Designing a minibinder against a bacterial DUF3168 domain-containing protein

The starting design is an 82-residue minibinder that lays two helices against a bacterial DUF3168 domain-containing protein.

Target sequence: MSWSADLVAVRGFVVDAIQVVWPGIVVAVDTPEGDFGVPFARVVTKDLEFEPDSVLVDRLKVSFEIMVRRSVASGVVSEALLADATALRSELLASGNPAGVAELPMVRRVWIEQGSAGDGEFDLKMEFLCELCAERGSRWRV

Starting binder sequence: MTKEYVKGFIEALADFLKFMDELKEEFRQLLAKYRKKGDKKGVKEIKKSLREHNQDYSSNNRFFFKFRAELEEMEEEEEKEQ

Backbone model:
């Protein structure tokens, strides 16, 4: 099955998009909750949904939850968060074919949460959705 | 939680709610596009995204008013200490 390689490639695309917006930021990938300091990002592979599409093609719908936590000083928070949200969404949607293997990219949710450490921290969150497909039969080789 | 943090968070939420309104309009435009093409799968997906978007907007709007109320309480306490 080649979906594991394609999933890894798309996840790499998501990490790369984060690194374009915040060069050098620590990105935790599919790891338990932890304190990585500020700033940091987290990418969690959330839903894997198998969709038969035709007798010849299957689709795997995958979503990623992205969190980016920053320490911001009062008076600059709103401009930084909006610019960050706009830039990250633009990078995620820059290709109609993320990593050359995914289709139908969409940023399904964008929202802000208060950071867990409290004072001066905000979490920008997004859900990124896309689909992987391959011809039926070719998915069973491992 | 400091007054400066609460002020910053209120400003961030106000601007982000405006951004979310712009994103909603993009979803509406995609919905119209998929309806014109007869793309039933696309229509279904965009309708789901609009529902989730409206829920997120409502949640962030409640945060906005919650923190405005907290700021007003902090300012009232400061006036009493004078």
């Amino acid at each position: 099955m080649s979906w594991s390689a394609d999933l890894v490639a798309v996840r790499g695309f998501v990490v790369d998009a984060i690194q374009v917006v915040w060069p050098g930021i620590v990105v935790a990938v599919d790891t338990p909750e932890g304190d990585f300091g500020v700033p940091f990002a987290r990418v969690v592979t959330k839903d894997l949904e198998f969709e038969p599409d035709s007798v010849l093609v299957d689709r795997l719908k995958v979503s990623f939850e992205i969190m980016v936590r920053r320490s911001v000083a009062s008076g600059v928070v709103s401009e930084a968060l909006l610019a960050d949200a706009t830039a990250l969404r633009s990078e995620l949607l820059a290709s109609g074919n993320p990593a050359g293997v995914a289709e139908l990219p969409m940023v399904r949710r964008v929202w802000i949460e208060q950071g867990s450490a409290g004072d001066g921290e905000f979490d920008l969150k997004m859900e990124f959705l896309c689909e992987l497909c391959a011809e039926r039969g070719s998915r069973w080789r491992v | 939680m400091t007054k400066e943090y609460v002020k910053g968070f209120i400003e961030a939420l106000a601007d982000f709610l405006k951004f979310m309104d712009e994103l909603k309009e993009e979803f509406r435009q995609l919905l119209a596009k998929y309806r014109k093409k007869g793309d039933k799968k696309g229509v279904k997906e965009i309708k789901k995204s609009l529902r989730e978007h409206n829920q997120d907007y409502s949640s962030n709007n409640r945060f906005f008013f919650k923190f405005r109320a907290e700021l007003e309480e902090m300012e009232e306490e400061e006036e009493k200490e004078q």

In the binder's first helix, Phe9, Phe16, Phe19 and Leu23 cover a largely hydrophobic target surface that includes Leu82, Val110, Ile112 and Phe122. The second helix runs along the target strand carrying Arg108 and Arg109. All structures and outcomes here are computed rather than measured, with binding judged from how the predicted interface scores. Each trial mutates the parent sequence, meaning the best binder so far.

1. What do E4F and K41E, one in each helix, do together? They bring a large predicted loss, leaving no reliable pose. Binder Glu4 hydrogen-bonds through its backbone to target Ser74, while binder Lys41 pairs with target Glu51 and Glu131. Reversing that charge probably turns attraction into repulsion, though E4F may contribute.

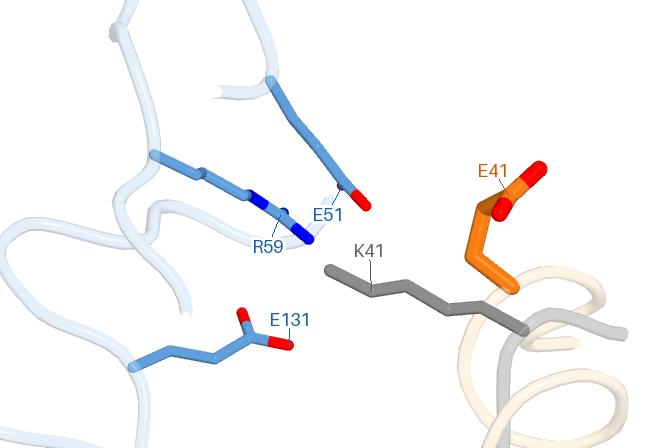
K41E beside target Glu51, Arg59 and Glu131, with the old side chain gray, the new one orange and target residues blue, as in every close-up. Throughout, dashed lines are the polar contacts of just the one model drawn; the text follows the consensus of the predictions, so the two can differ.

2. How do F16L and L23F fare in the first helix? The variant ranks far lower and cannot be placed with confidence. Binder Phe16 nestles among target Ala85, Val110, Trp111, Ile112 and Leu124, and binder Leu23 meets target Arg89 and Val110. Leucine may underfill the first site, or phenylalanine crowd the second.

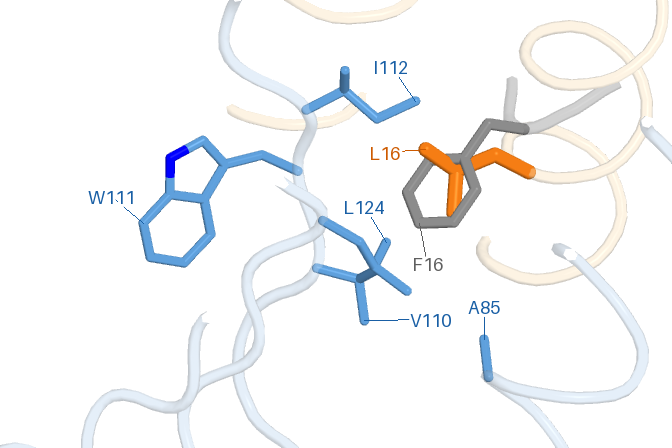
F16L with target Ala85, Val110, Trp111, Ile112 and Leu124.

3. What follows from F19Y and D56L? By the model, binding becomes much less likely, and the pose is uncertain. Tyrosine adds a hydroxyl where binder Phe19 touches the nonpolar target residues Leu82, Ala85 and Val110. Leucine cannot keep binder Asp56's salt bridge to target Arg109. Either could be costly.

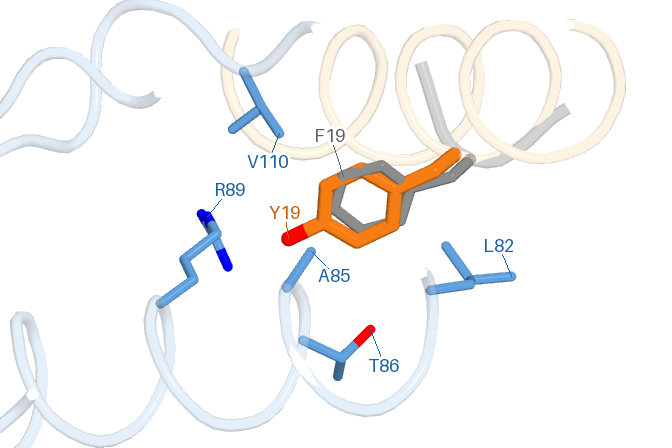
F19Y with target Leu82, Ala85, Thr86, Arg89 and Val110.

4. What about A12L with D56Q? This pair underperforms badly in silico, with no dependable pose. Binder Ala12 lies against target Val77 and Ser78, perhaps too closely to admit leucine. Glutamine stays polar but lacks the charge that pairs with target Arg109.

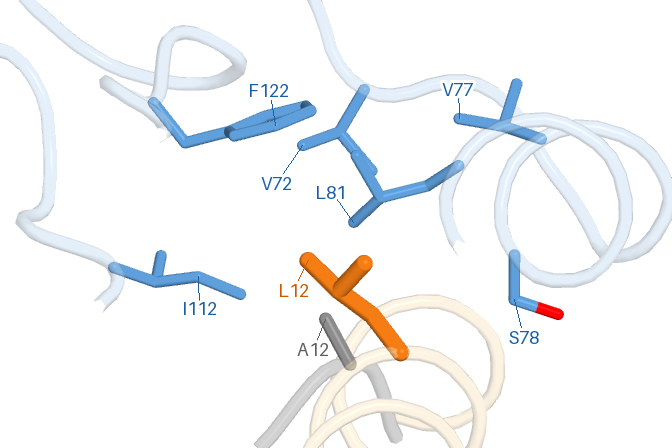
A12L among target Val72, Val77, Ser78, Leu81, Ile112 and Phe122.

5. How does the binder respond to D15K and E52Q? It shows a predicted gain and becomes the parent sequence. Binder Asp15 hydrogen-bonded to target Ser78, whereas Lys15 finds no steady partner. Binder Gln52 gives up glutamate's salt bridge to target Arg108 and rests against Arg109. Binder Lys48 also moves away from the like-charged Arg108, which may help, but the contacts do not fully explain the gain.

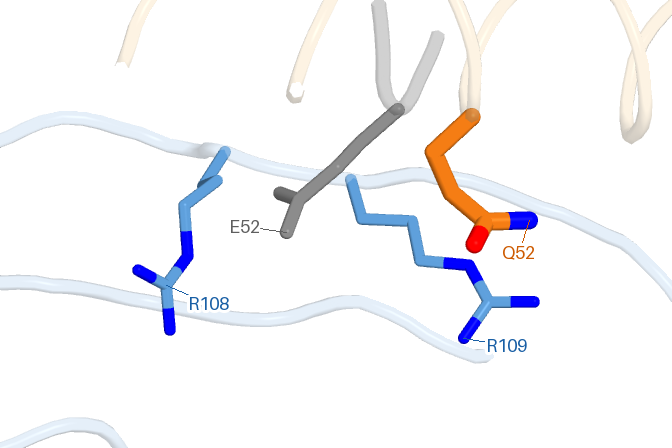
E52Q beside target Arg108 and Arg109.

6. What happens when F19Y is paired with E26L? The design ranks far lower, and its placement is unreliable. In the parent sequence, Phe19 touches target Thr86, Arg89 and Val110, and Glu26 forms a salt bridge with that same arginine. Leucine cannot replace this bridge. Tyrosine has now accompanied two large predicted losses, though never alone.

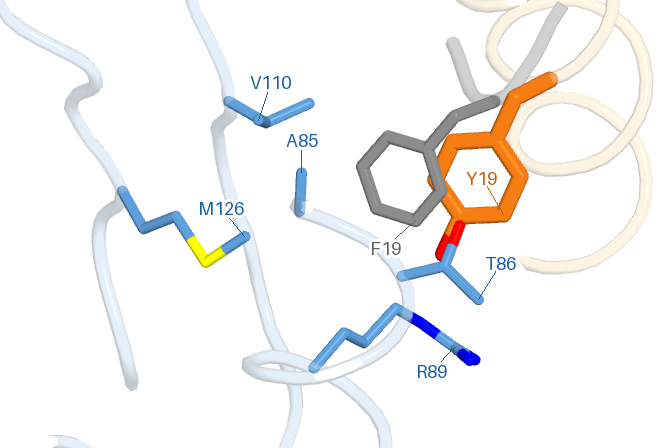
F19Y, laid onto the earlier design's pose, with target Ala85, Thr86, Arg89, Val110 and Met126.

7. Where do E26N and Q52A lead? The predicted loss is large, and no convincing pose emerges. Asparagine is shorter than binder Glu26 and neutral, so it cannot form the bridge to target Arg89. Alanine removes most of the side chain that binder Gln52 lays against target Arg109.

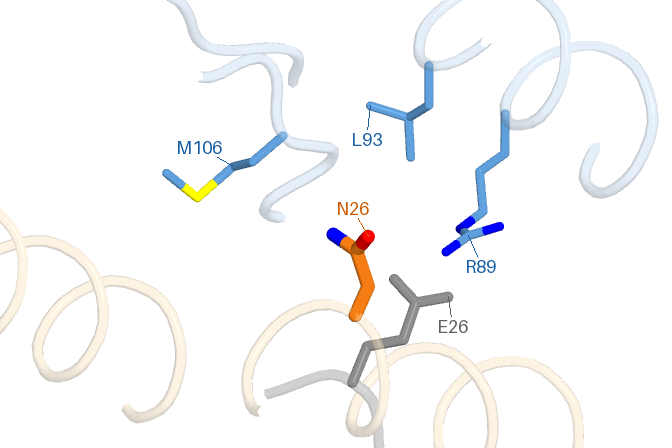
E26N near target Arg89, Leu93 and Met106.

8. How do F19L and K41N compare with the parent sequence? They rank lower. Binder Leu19 touches target Ala85 instead of Thr86, Arg89 and Val110, and binder Asn41 loses lysine's bridge to target Glu51. Reduced packing and the missing charge are both plausible causes.

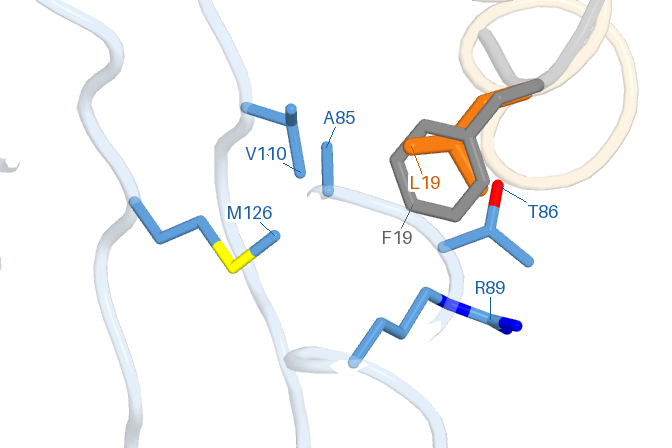
F19L with target Ala85, Thr86, Arg89, Val110 and Met126.

9. What is the effect of E26Q and K66N? The variant underperforms in silico. Binder Gln26 only grazes target Arg89, while binder position 66 has no steady contact before or after. The lost bridge is the likelier cause, consistent with the other neutral replacements of Glu26.

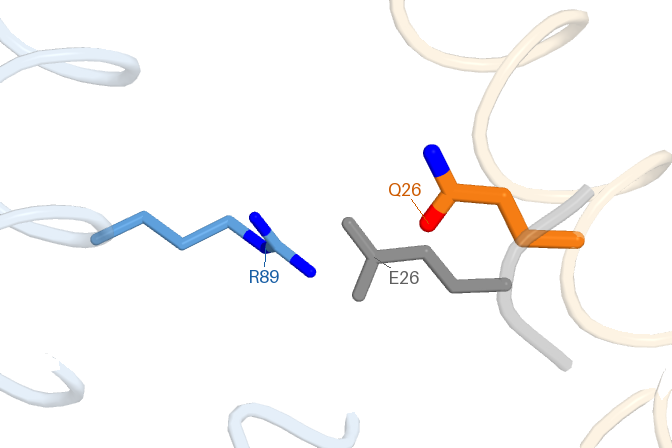
E26Q beside target Arg89.

10. What do Y5Q and E70K bring? The model finds this binder more likely to bind, so both mutations carry forward. Binder Tyr5 had only brushed target Val72, Gly75 and Asp119, whereas Gln5 rests on target Ala73 and hydrogen-bonds to its backbone. Binder Lys70 forms a salt bridge with target Asp119, where glutamate had no steady partner. Both appear to suit the exposed polar groups of these loops, and neither can take sole credit.

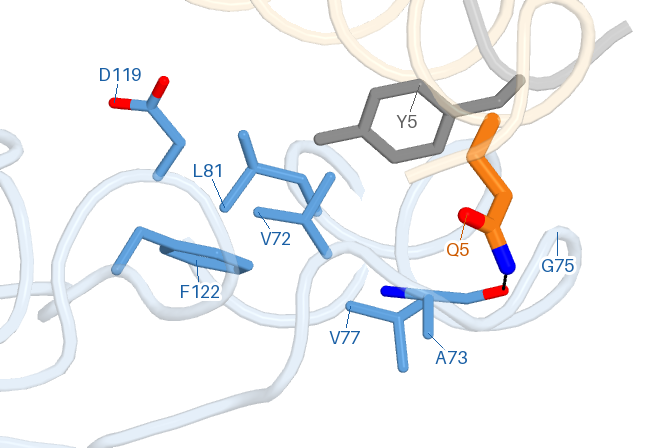
Y5Q among target Val72, Ala73, Gly75, Val77, Leu81, Asp119 and Phe122.

11. How do Q5I and F16M play out? They underperform severely in silico, leaving the pose in doubt. Isoleucine's side chain cannot make binder Gln5's hydrogen bond to target Ala73. Flexible methionine, like leucine earlier, may be a poor substitute for binder Phe16's ring among target Leu81, Val110, Trp111, Ile112 and Leu124.

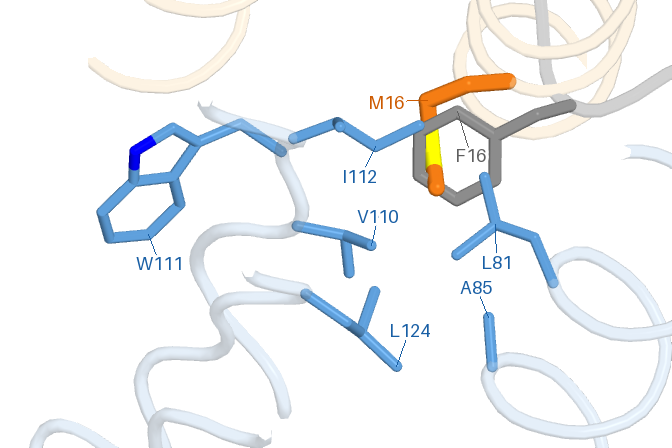
F16M with target Leu81, Ala85, Val110, Trp111, Ile112 and Leu124.

12. What comes of A12G and E79A? The ranking is about level, and the parent sequence stays. Binder Ala12 sat against target Ser78 and Leu81, which glycine hardly reaches. New contacts from binder Phe9, Lys15 and Phe16 may compensate. Binder position 79 has no steady target contact in either form.

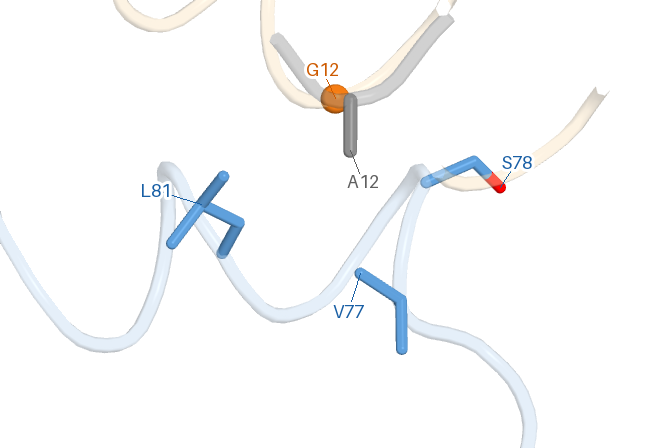
A12G beside target Val77, Ser78 and Leu81.

13. And if A12G comes with K66N? There is essentially no predicted change, and neither mutation is kept. Glycine again loosens contact with target Ser78 and Leu81. By now binder Lys66 hydrogen-bonds to target Gln114 and pairs with Asp119, and asparagine does neither. These contacts seem dispensable, perhaps because binder Lys70 also serves Asp119.

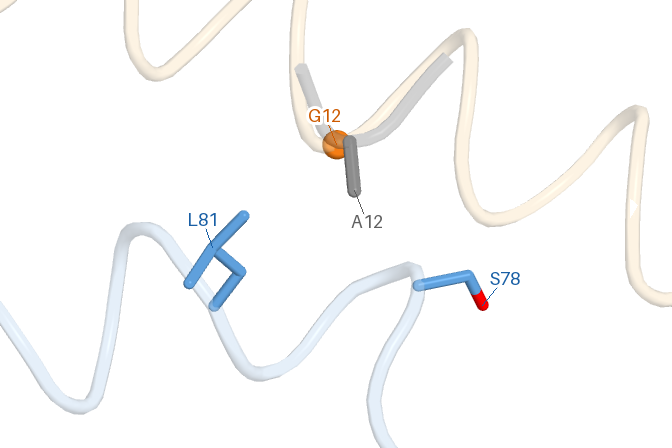
A12G beside target Ser78 and Leu81.

14. How do F63N and K70H fare in the second helix? Binding is far less likely by the model, which settles on no trustworthy pose. Binder Phe63 covers target Ile112 and Gln114, a surface that small, polar asparagine would probably leave exposed. Histidine, usually neutral, is a weak replacement for binder Lys70 opposite target Asp119.

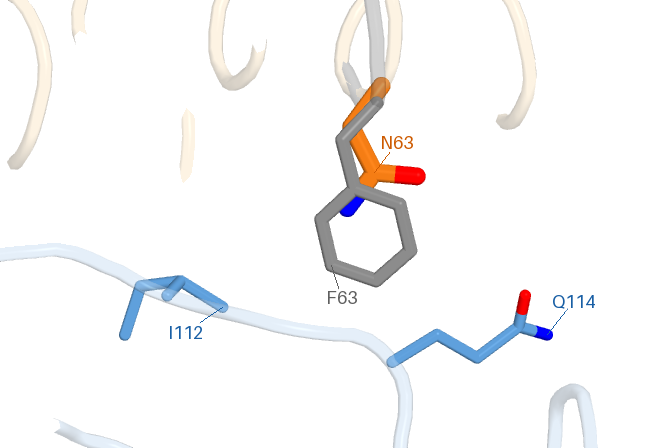
F63N, laid onto the earlier design's pose, with target Ile112 and Gln114.

15. What results from F9N and N60Y? The design ranks much lower, and the binder shifts. Binder Phe9 had packed against target Val72 and Phe122, but asparagine merely skims the target from Ser74 to Val77. Binder Tyr60 keeps Asn60's hydrogen bond to the backbone of target Ile112, yet leans on Val76 and Val77. Binder Phe16 loses target Leu81 and Trp111, suggesting that the hydrophobic core is disturbed.

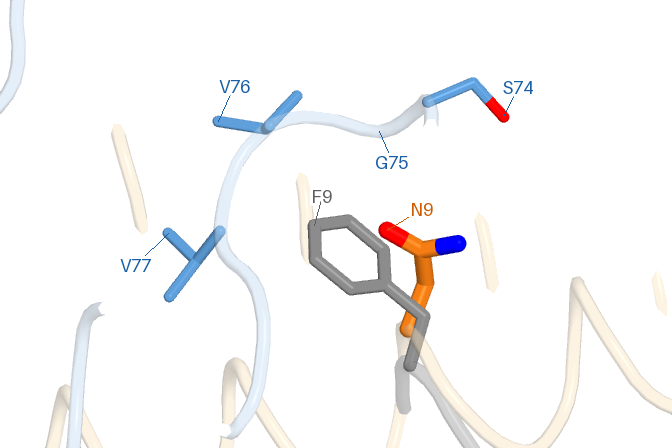
F9N near target Ser74, Gly75, Val76 and Val77, with the old binder laid onto the new pose.

16. What do G8D and I46M do? They yield a predicted gain, and both are kept. Binder Gly8 scarcely reached target Ser78. Asp8 fits against target Val76, Val77 and Ser78, hydrogen-bonding to the backbone of the last two and to the serine side chain. It probably caps the start of this target helix, where free backbone NH groups suit a carboxylate. Binder Met46 packs against target Met106, which isoleucine only grazed, so either mutation may contribute.

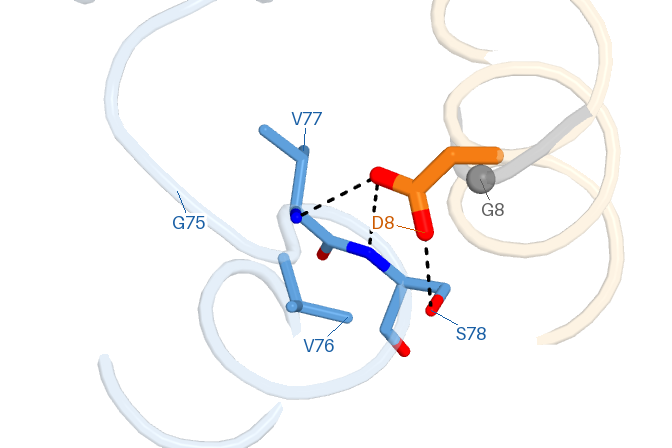
G8D with target Gly75, Val76, Val77 and Ser78.

The best design overall carries Y5Q, G8D, D15K, I46M, E52Q and E70K. It ranks far higher than the start, with a confidently predicted interface.

Final binder sequence: MTKEQVKDFIEALAKFLKFMDELKEEFRQLLAKYRKKGDKKGVKEMKKSLRQHNQDYSSNNRFFFKFRAKLEEMEEEEEKEQ

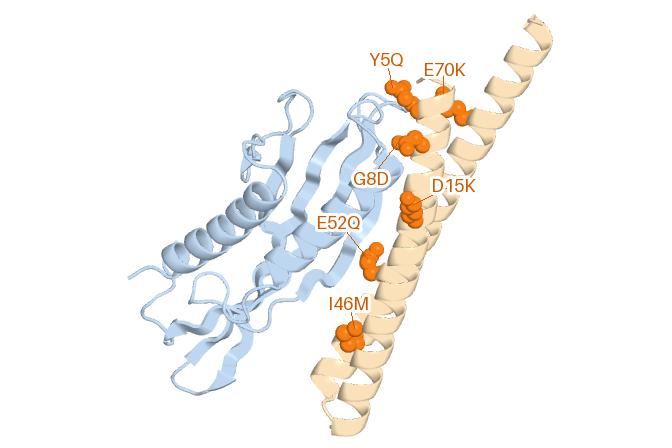
The final complex, with the target pale blue, the binder pale orange and side chains that differ from the start as orange spheres.

Because mutations came in pairs, preferences at single positions remain inferences. The predictions favor a hydrophobic core of phenylalanines at binder positions 9, 16, 19 and 63, covering target Val72, Leu81, Val110, Ile112 and Phe122. Alongside it, they favor a small residue at 12, leucine at 23, methionine at 46 against target Met106, and asparagine at 60 reaching the backbone of target Ile112.

Around that core, they favor matched polar partners: binder Gln5 for target Ala73, Asp8 for the helix start at target Val77 and Ser78, Glu26 for target Arg89, Lys41 for target Glu51, Asp56 for target Arg109 and Lys70 for target Asp119. Not every salt bridge seems necessary, since those at binder positions 52 and 66 can go. The changes to avoid, by the model, are shrinking the core rings or making them polar, adding bulk at 12 or 60, and removing the charges at 26, 41, 56 or 70.